# Editing a helical minibinder against FliS

How do you cover a greasy protein surface that has charges all around it? That is the problem posed by this helical site on the clostridial flagellar secretion chaperone FliS, where leucines, isoleucines and aromatic rings lie among acids and arginines. Burying the nonpolar groups pays, but taking water from their charged neighbours costs energy unless they get new partners.

The target sequence: MADVNPYQAYLQNTVMMANHKELPALLYDGVLKFLGRAQKAIEAGEVPAAHEALIRAQEIINHLHATLDRNYEISADLAAIYEYCLRRLAEANLKKDAAIVAEVAELIKDLASTWRQAMARVGTNGAASGGS

The starting 93-residue binder: MSEIEKVKRMYRELQEILRKLARLVSSGDGDSEEIREALERFGRLFERFSEMIERAERRGAEENEDEEELSRLYPARILIKFKFGVIELLIQQ

The two are predicted to dock like this:
């Protein structure tokens, strides 16, 4: 029980889901794509297009939130970040505020970067003595 | 310099320390002293960062100033905490 590394189990579960180890990164990229569309639509005054893009981004974030494994402490921090993003995007949609959209986009970029670094480390640990 | 600007500067410094830690851990060549020094520097800076956020939130709540900037302090602290937690777990491997 105490010998099981919770982070290693978390990474293995992520890797198992990820015969798609890039799946969370792909979902983050999808969020950023829709947020970019929302920013452009807001700046152009295209309210229905902005609404639609923001809804699509929120749907992806809801999925990320719903699929978190709550057995890990770092998942609580991720959940808090996702919940914040969902609240801010709802506000951005009500106000048609591109600055709020940009704020959320920066958070998602940072999460995507962190995720890619962690996944690269996991793969390296398995073959680190061998090189690339 | 405003309190929020000081917090932003400390946020950037914390991000730089996290990048250094990630590199030292991923290289496998970082000696334990370099990692320990970076962890100690992170801890002291994060403590100050947290204190400044609390102070800025108290002052902002009483002043009609920077409401948007104050709302961004909440995720900034959590994001730094999350990233550090990931690095800590990688160190223990």
């Amino acid at each position: 029980m105490a010998d099981v590394n919770p982070y290693q189990a978390y990474l293995q579960n992520t890797v198992m889901m990820a015969n798609h180890k890039e799946l969370p990164a792909l979902l983050y990229d999808g969020v950023l794509k829709f947020l970019g569309r929302a920013q452009k639509a807001i700046e152009a005054g295209e309210v229905p297009a902005a609404h639609e893009a923001l809804i699509r981004a929120q749907e992806i974030i809801n999925h990320l939130h719903a699929t978190l494994d709550r057995n890990y402490e770092i998942s609580a921090d991720l959940a808090a970040i996702y919940e914040y993003c969902l609240r801010r995007l709802a506000e951005a949609n009500l106000k048609k505020d591109a600055a709020i959209v940009a704020e959320v986009a920066e958070l998602i970029k940072d999460l995507a970067s962190t995720w890619r670094q962690a996944m690269a480390r996991v793969g390296t640990n398995g073959a680190a003595s061998g090189g690339s | 310099m405003s309190e929020i600007e000081k917090v932003k500067r400390m946020y950037r410094e914390l991000q730089e320390i996290l990048r250094k830690l990630a590199r030292l851990v991923s290289s496998g060549d970082g000696d334990s002293e370099e990692i320990r020094e970076a962890l100690e520097r992170f801890g002291r800076l994060f403590e100050r960062f947290s204190e400044m956020i609390e102070r800025a939130e108290r002052r902002g709540a009483e002043e009609n100033e920077d409401e948007e900037e104050l709302s961004r302090l909440y995720p900034a602290r959590i994001l730094i905490k999350f990233k550090f937690g990931v690095i800590e777990l990688l160190i223990q491997q």

All structures and binding changes here were computed, not measured.

In the starting model, binder helix 3 made most of the contacts. Its F82 lay against target I74, L78, L111 and T114, while its E68, K81 and K83 formed salt bridges with target R88, D77 and D110. Helix 1 reached target R121.

Each trial was compared with the best design so far, called the reference. Target residues are marked "target" or "FliS"; the rest are the binder's, on helix 3 unless placed elsewhere.

## Trial 1: I78S+L79Q

I78S+L79Q was predicted to diminish binding. I78 had rested on target D77, A80 and I81, and L79 on target D110, but the variant could not be placed reliably. Making both neighbours polar may have removed too much nonpolar surface, though either edit could have been responsible.

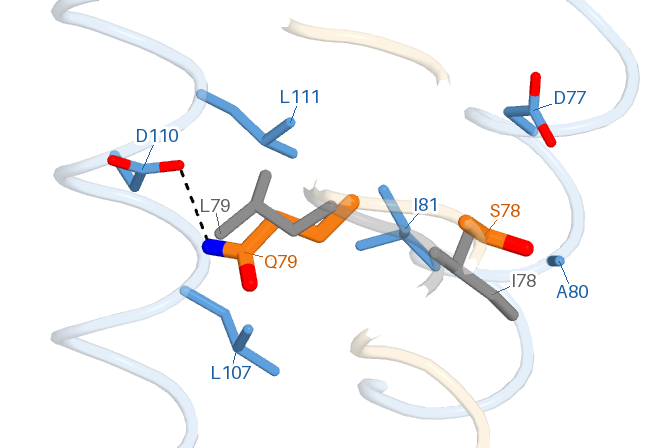
I78S+L79Q, with old side chains gray and new ones orange, near target D77, I81, D110 and L111 in blue. Throughout, dashed lines are the polar contacts of just the one model drawn; the description keeps to bonds found in a majority of the models.

## Trial 2: S26L+R72M

S26L+R72M was predicted to be neutral and was not kept. On helix 1, leucine reached target Q117 and R121, where serine had only grazed the arginine. Methionine gave up R72's contact with target E103 and merely brushed target Y84. The effects may have been small or may have cancelled.

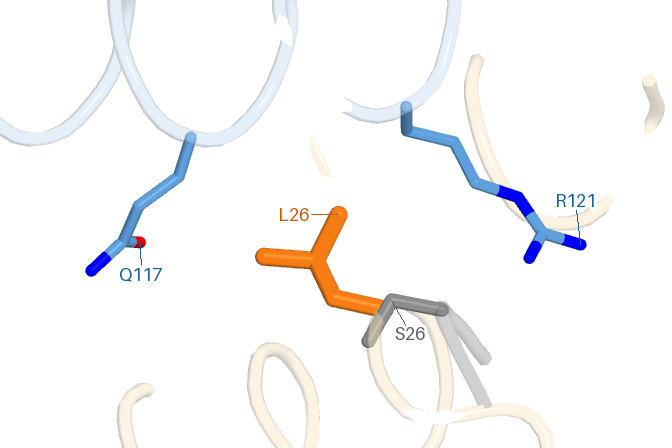
S26L beside target Q117 and R121.

## Trial 3: S71F+L79Y

S71F+L79Y was far inferior by the score. S71 had skimmed target Y84 and L79 had met target D110. No dependable pose emerged with the two aromatic rings, so crowding is only a plausible explanation.

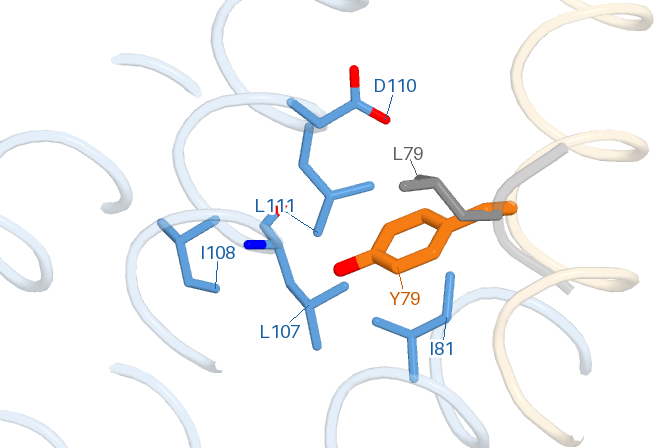
L79Y among target I81, L107, D110 and L111.

## Trial 4: E68Q+P75A

E68Q+P75A was predicted to boost binding and became the reference. E68 had paired with target R88 but also sat near the acidic target E91 and E103. Neutral glutamine instead hydrogen-bonded to target E91, probably easing repulsion. Alanine kept proline's contact with target Y84 and generally suits a helix better. The pose also shifted, bringing L89 onto target Q8, and neither edit can take sole credit.

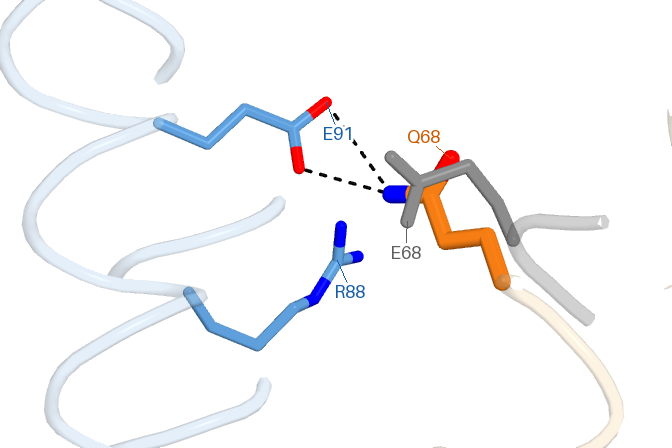
E68Q near target R88 and E91, with the old binder superimposed on the new pose.

## Trial 5: F82S+L89A

The predicted effect of F82S+L89A was strongly negative. In the reference, F82 lay against target Y7, L111 and T114, and L89 against target Q8. Shrinking both left no credible complex, presumably through lost packing.

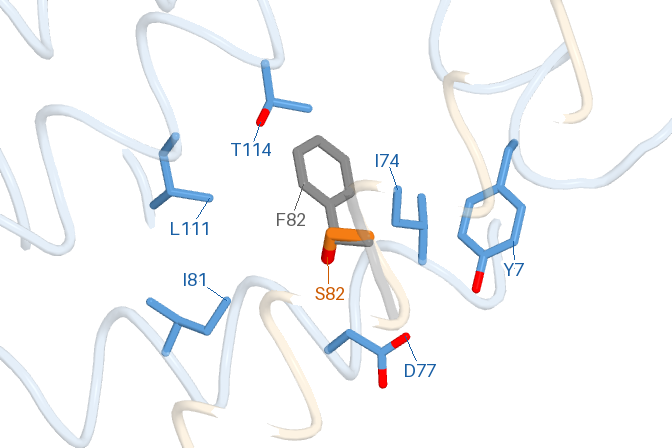
F82S facing target Y7, I74, L111 and T114.

## Trial 6: A75L+K81V

A75L+K81V was predicted to be highly deleterious, and its binding mode was uncertain. Leucine may have been too large where A75 met target Y84, and valine could not replace K81's salt bridge to target D77.

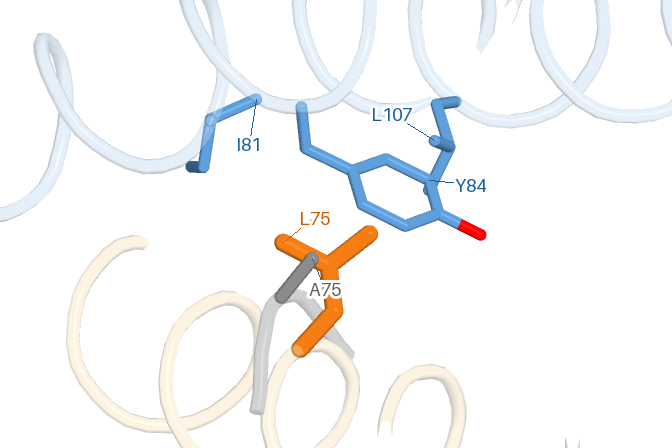
A75L near target I81, Y84 and L107.

## Trial 7: R72K+F82L

R72K+F82L was inferior by the score. Lysine lost the salt bridge to target E103 and scarcely reached target Y84. Leucine touched target I74 and L78 in place of the ring's partners, target Y7, L111 and T114. Keeping charge and hydrophobicity was apparently not enough when the shapes changed.

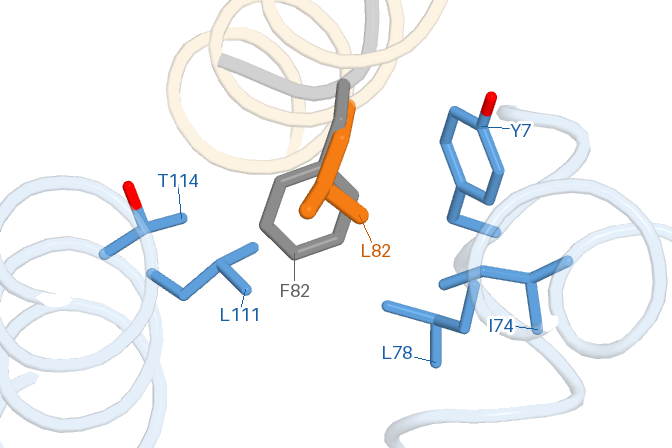
F82L among target Y7, I74, L78, L111 and T114.

## Trial 8: K81A+E88Y

K81A+E88Y was predicted to diminish binding sharply. Alanine removed the charge that paired with target D77, while tyrosine added bulk where E88 had only brushed target N5. Either could explain why no trustworthy pose was found.

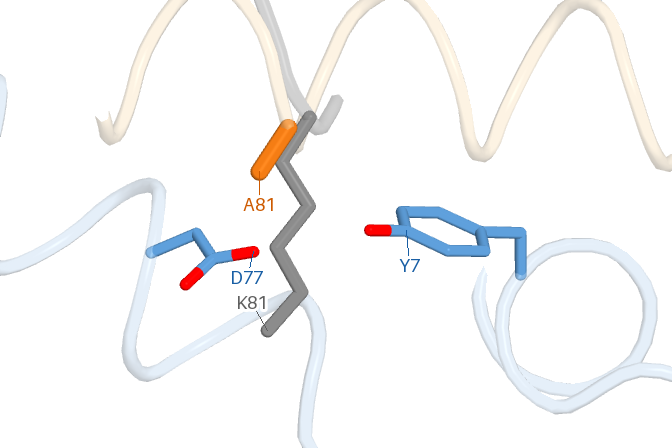
K81A beside target Y7 and D77.

## Trial 9: R72M+A75F

By the score, R72M+A75F was far inferior, and the model gave no reliable placement. Both original residues had touched target Y84, and R72 had also paired with target E103. Since R72M was tolerated in trial 2, the large ring at 75 is the likelier cause.

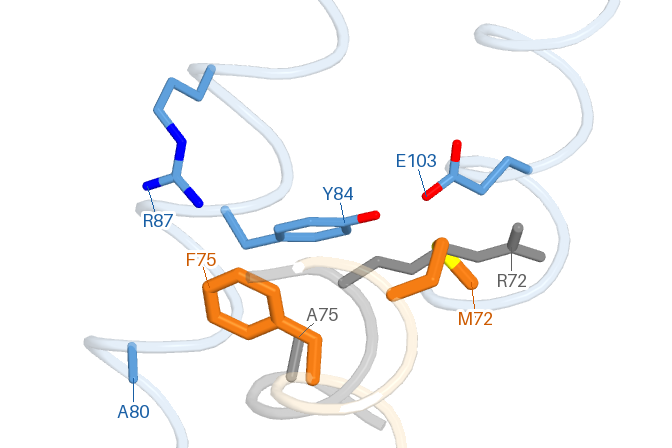
R72M+A75F near target A80, Y84, R87 and E103.

## Trial 10: Q15E+G85A

Q15E+G85A had a strongly negative predicted effect. Q15, on helix 1, had hydrogen-bonded to target D110, so glutamate would set acid against acid. G85's backbone had bonded to target N5, an approach that a methyl group might obstruct. Without a convincing pose, both explanations remain inferences.

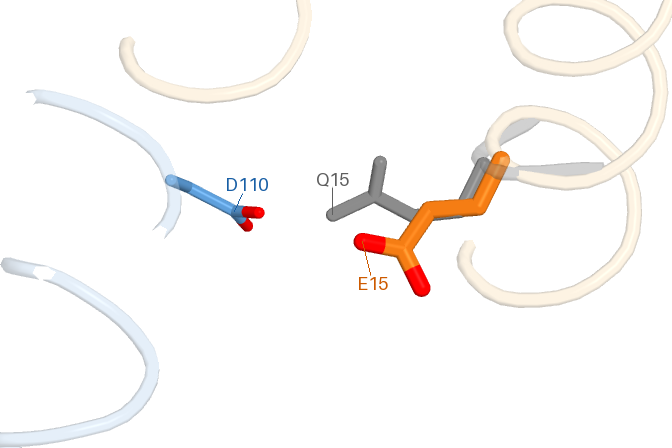
Q15E beside target D110, with the variant superimposed on the earlier design's pose.

## Trial 11: R72S+Q92S

R72S+Q92S was predicted to be neutral, so the reference stood. S72 still touched target Y84, but the salt bridge to target E103 went, as did Q68's bond to target E91. Position 92 lost faint contacts with target Q8 and R121. These interactions seemingly contributed little overall.

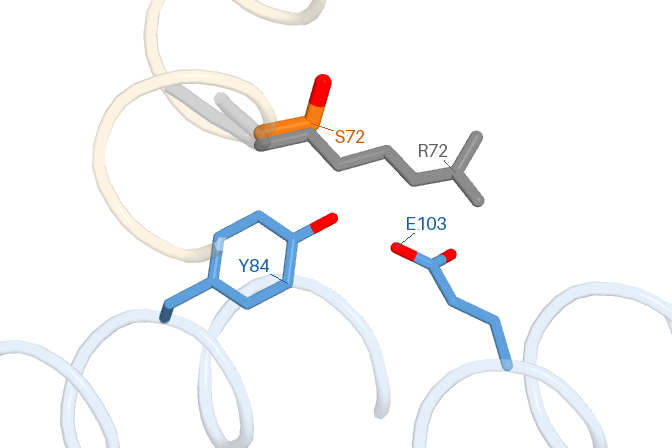
R72S near target Y84 and E103.

## Trial 12: F82E+Q93M

F82E+Q93M was predicted to be severely deleterious, with no well-defined complex. Glutamate would put a charge where the ring had met target Y7, L111 and T114, probably at a high desolvation cost. The part played by replacing Q93, in the terminal loop against target R121, is unknown.

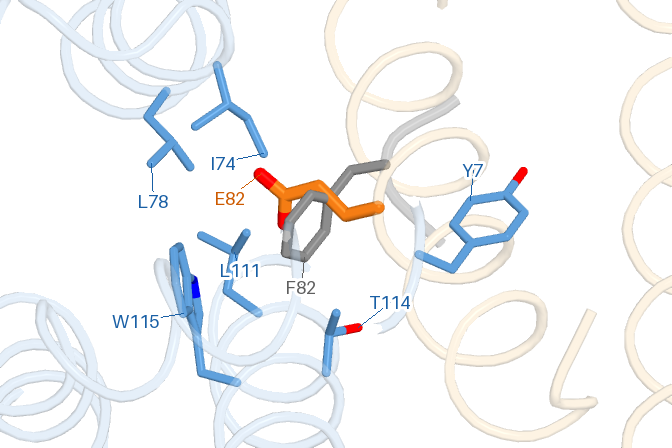
F82E among target I74, L78, L111 and W115.

## Trial 13: K81Y+E88H

K81Y+E88H was greatly inferior by the score. Tyrosine could not form lysine's salt bridge with target D77, and histidine put a ring near target N5. The binder could not be positioned with confidence, perhaps because one of the rings fitted poorly.

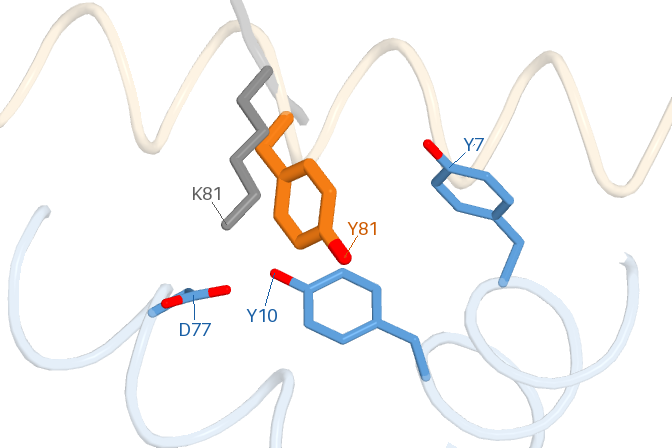
K81Y near target Y7, Y10 and D77.

## Trial 14: S71L+F82M

S71L+F82M was predicted to diminish binding greatly and yielded no dependable pose. S71 had nestled against target Y84 and hydrogen-bonded to target R87, which a leucine side chain cannot do. Flexible methionine may also have been a poor substitute for the flat ring against target L111.

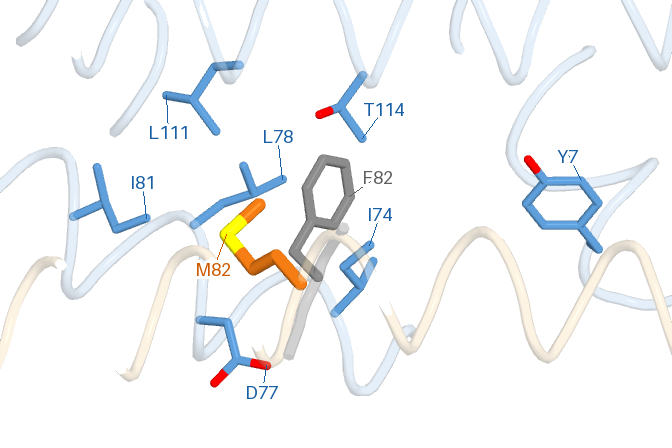
F82M facing target Y7, L78, L111 and T114.

## Trial 15: L79F+L89N

For L79F+L89N, the predicted effect was negative. F79 added target I81 and L107 to leucine's partners, and N89 touched target N5 as well as Q8. However, F82 lost target T114 and gained target I81, suggesting that the extra contacts came at the price of a disturbed fit.

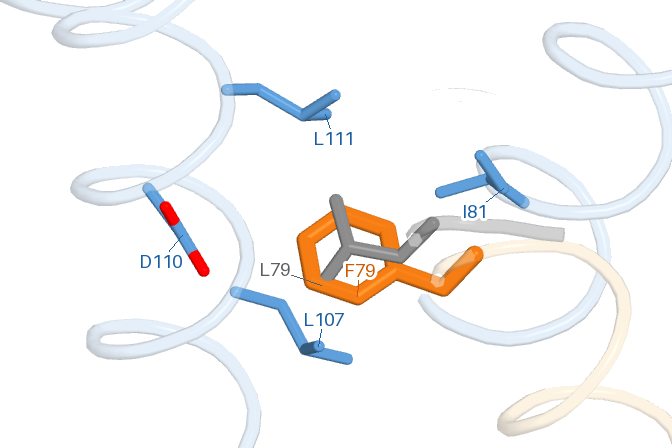
L79F among target I81, L107, D110 and L111.

## Trial 16: K81H+L89M

K81H+L89M was predicted to be beneficial, and both edits were carried forward. Histidine replaced the salt bridge to target D77 with a hydrogen bond and close packing. Position 89 moved from target Q8 to target Y72 and I74, more natural partners for a nonpolar chain. The backbones of V25 (helix 1) and F82 also gained bonds to target R121 and D77, respectively. Either edit may have driven the gain.

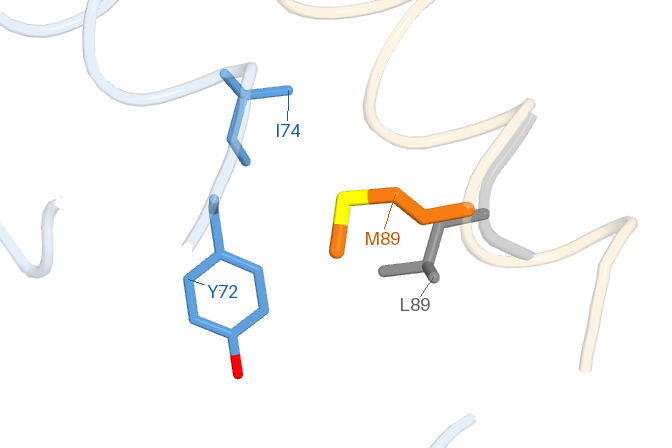
L89M near target Y72 and I74, with the old binder superimposed on the new pose.

## Trial 17: Q15V+Q68E

Q15V+Q68E was predicted to be strongly deleterious. Valine lost the hydrogen bond to target D110, while glutamate lost the one to target E91 and hardly reached target R88. V25's bond to target R121 and K83's packing against target D110 also disappeared. One or both amides probably helped seat the binder among the target's acids.

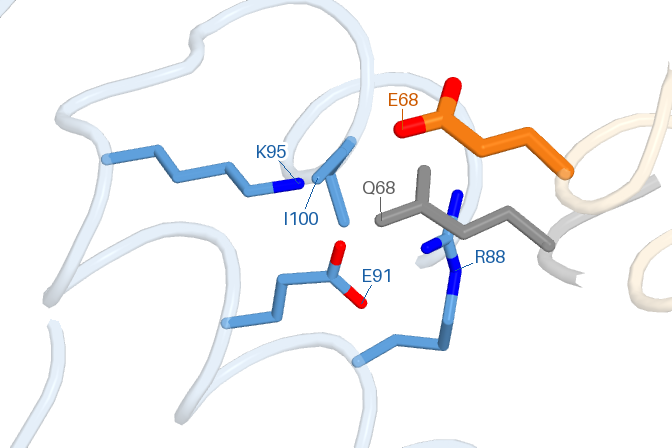
Q68E near target R88, E91 and K95.

## Trial 18: S26N+I78S

S26N+I78S was superior by the score and became the reference. Asparagine made fuller contact with target R121, while S78 kept target D77 and I81 but released target A80. L79 gained target I81, and Q68 switched from target E91 to target Y84 and R88. In hindsight, L79Q was the likelier problem in trial 1, although the background differed.

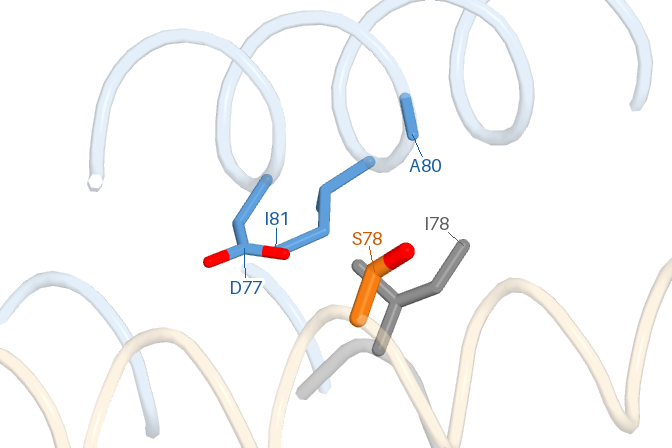
I78S beside target D77, A80 and I81.

## Trial 19: N26Y+A75W

N26Y+A75W had a large negative predicted effect. Tyrosine met target Q117 instead of R121, and tryptophan reached target L107 as well as Y84. Meanwhile Q15, Q68 and S71 lost their hydrogen bonds to target D110, Y84 and R87, as though the added bulk had pried the surfaces apart.

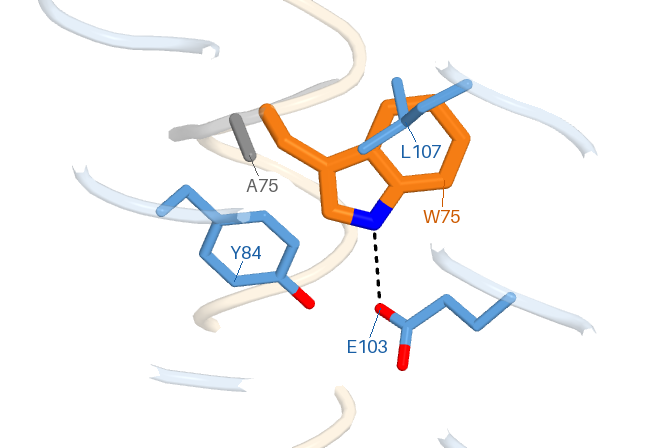
A75W near target Y84, E103 and L107.

## The design with S26N+E68Q+P75A+I78S+K81H+L89M

The best design came from trial 18 and was far superior to the start by the score, with a confidently modelled interface.

Its sequence: MSEIEKVKRMYRELQEILRKLARLVNSGDGDSEEIREALERFGRLFERFSEMIERAERRGAEENEDEQELSRLYAARSLIHFKFGVIEMLIQQ

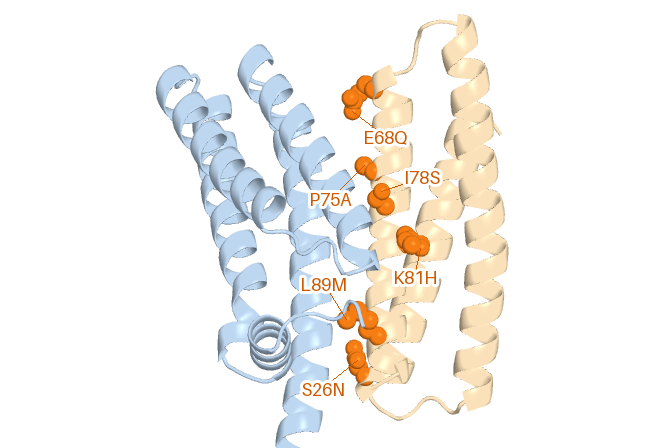
The final complex, with FliS pale blue, the binder pale orange and side chains that differ from the start as orange spheres.

## What FliS wants from a binder

Because edits came in pairs, these preferences are inferred. The predictions favor a nonpolar centre, with F82 against target I74, L78, L111, T114 and W115, and L79 against target I81 and L111. Every variant that replaced either fared worse. M89 extended this patch at target I74.

Around the centre, they favor hydrogen-bonding side chains: Q15 for target D110, Q68 for target Y84 or E91, S71 for target R87 and H81 for target D77. K83, never edited, supplied a salt bridge to target D110. Asparagine at 26 and serine at 78 did well together, and position 72 could spare its salt bridge.

Finally, the predictions favor keeping 75 small against target Y84, and avoiding bulk at 71, acids at 15, 68 or 82, and alanine, valine or tyrosine at 81.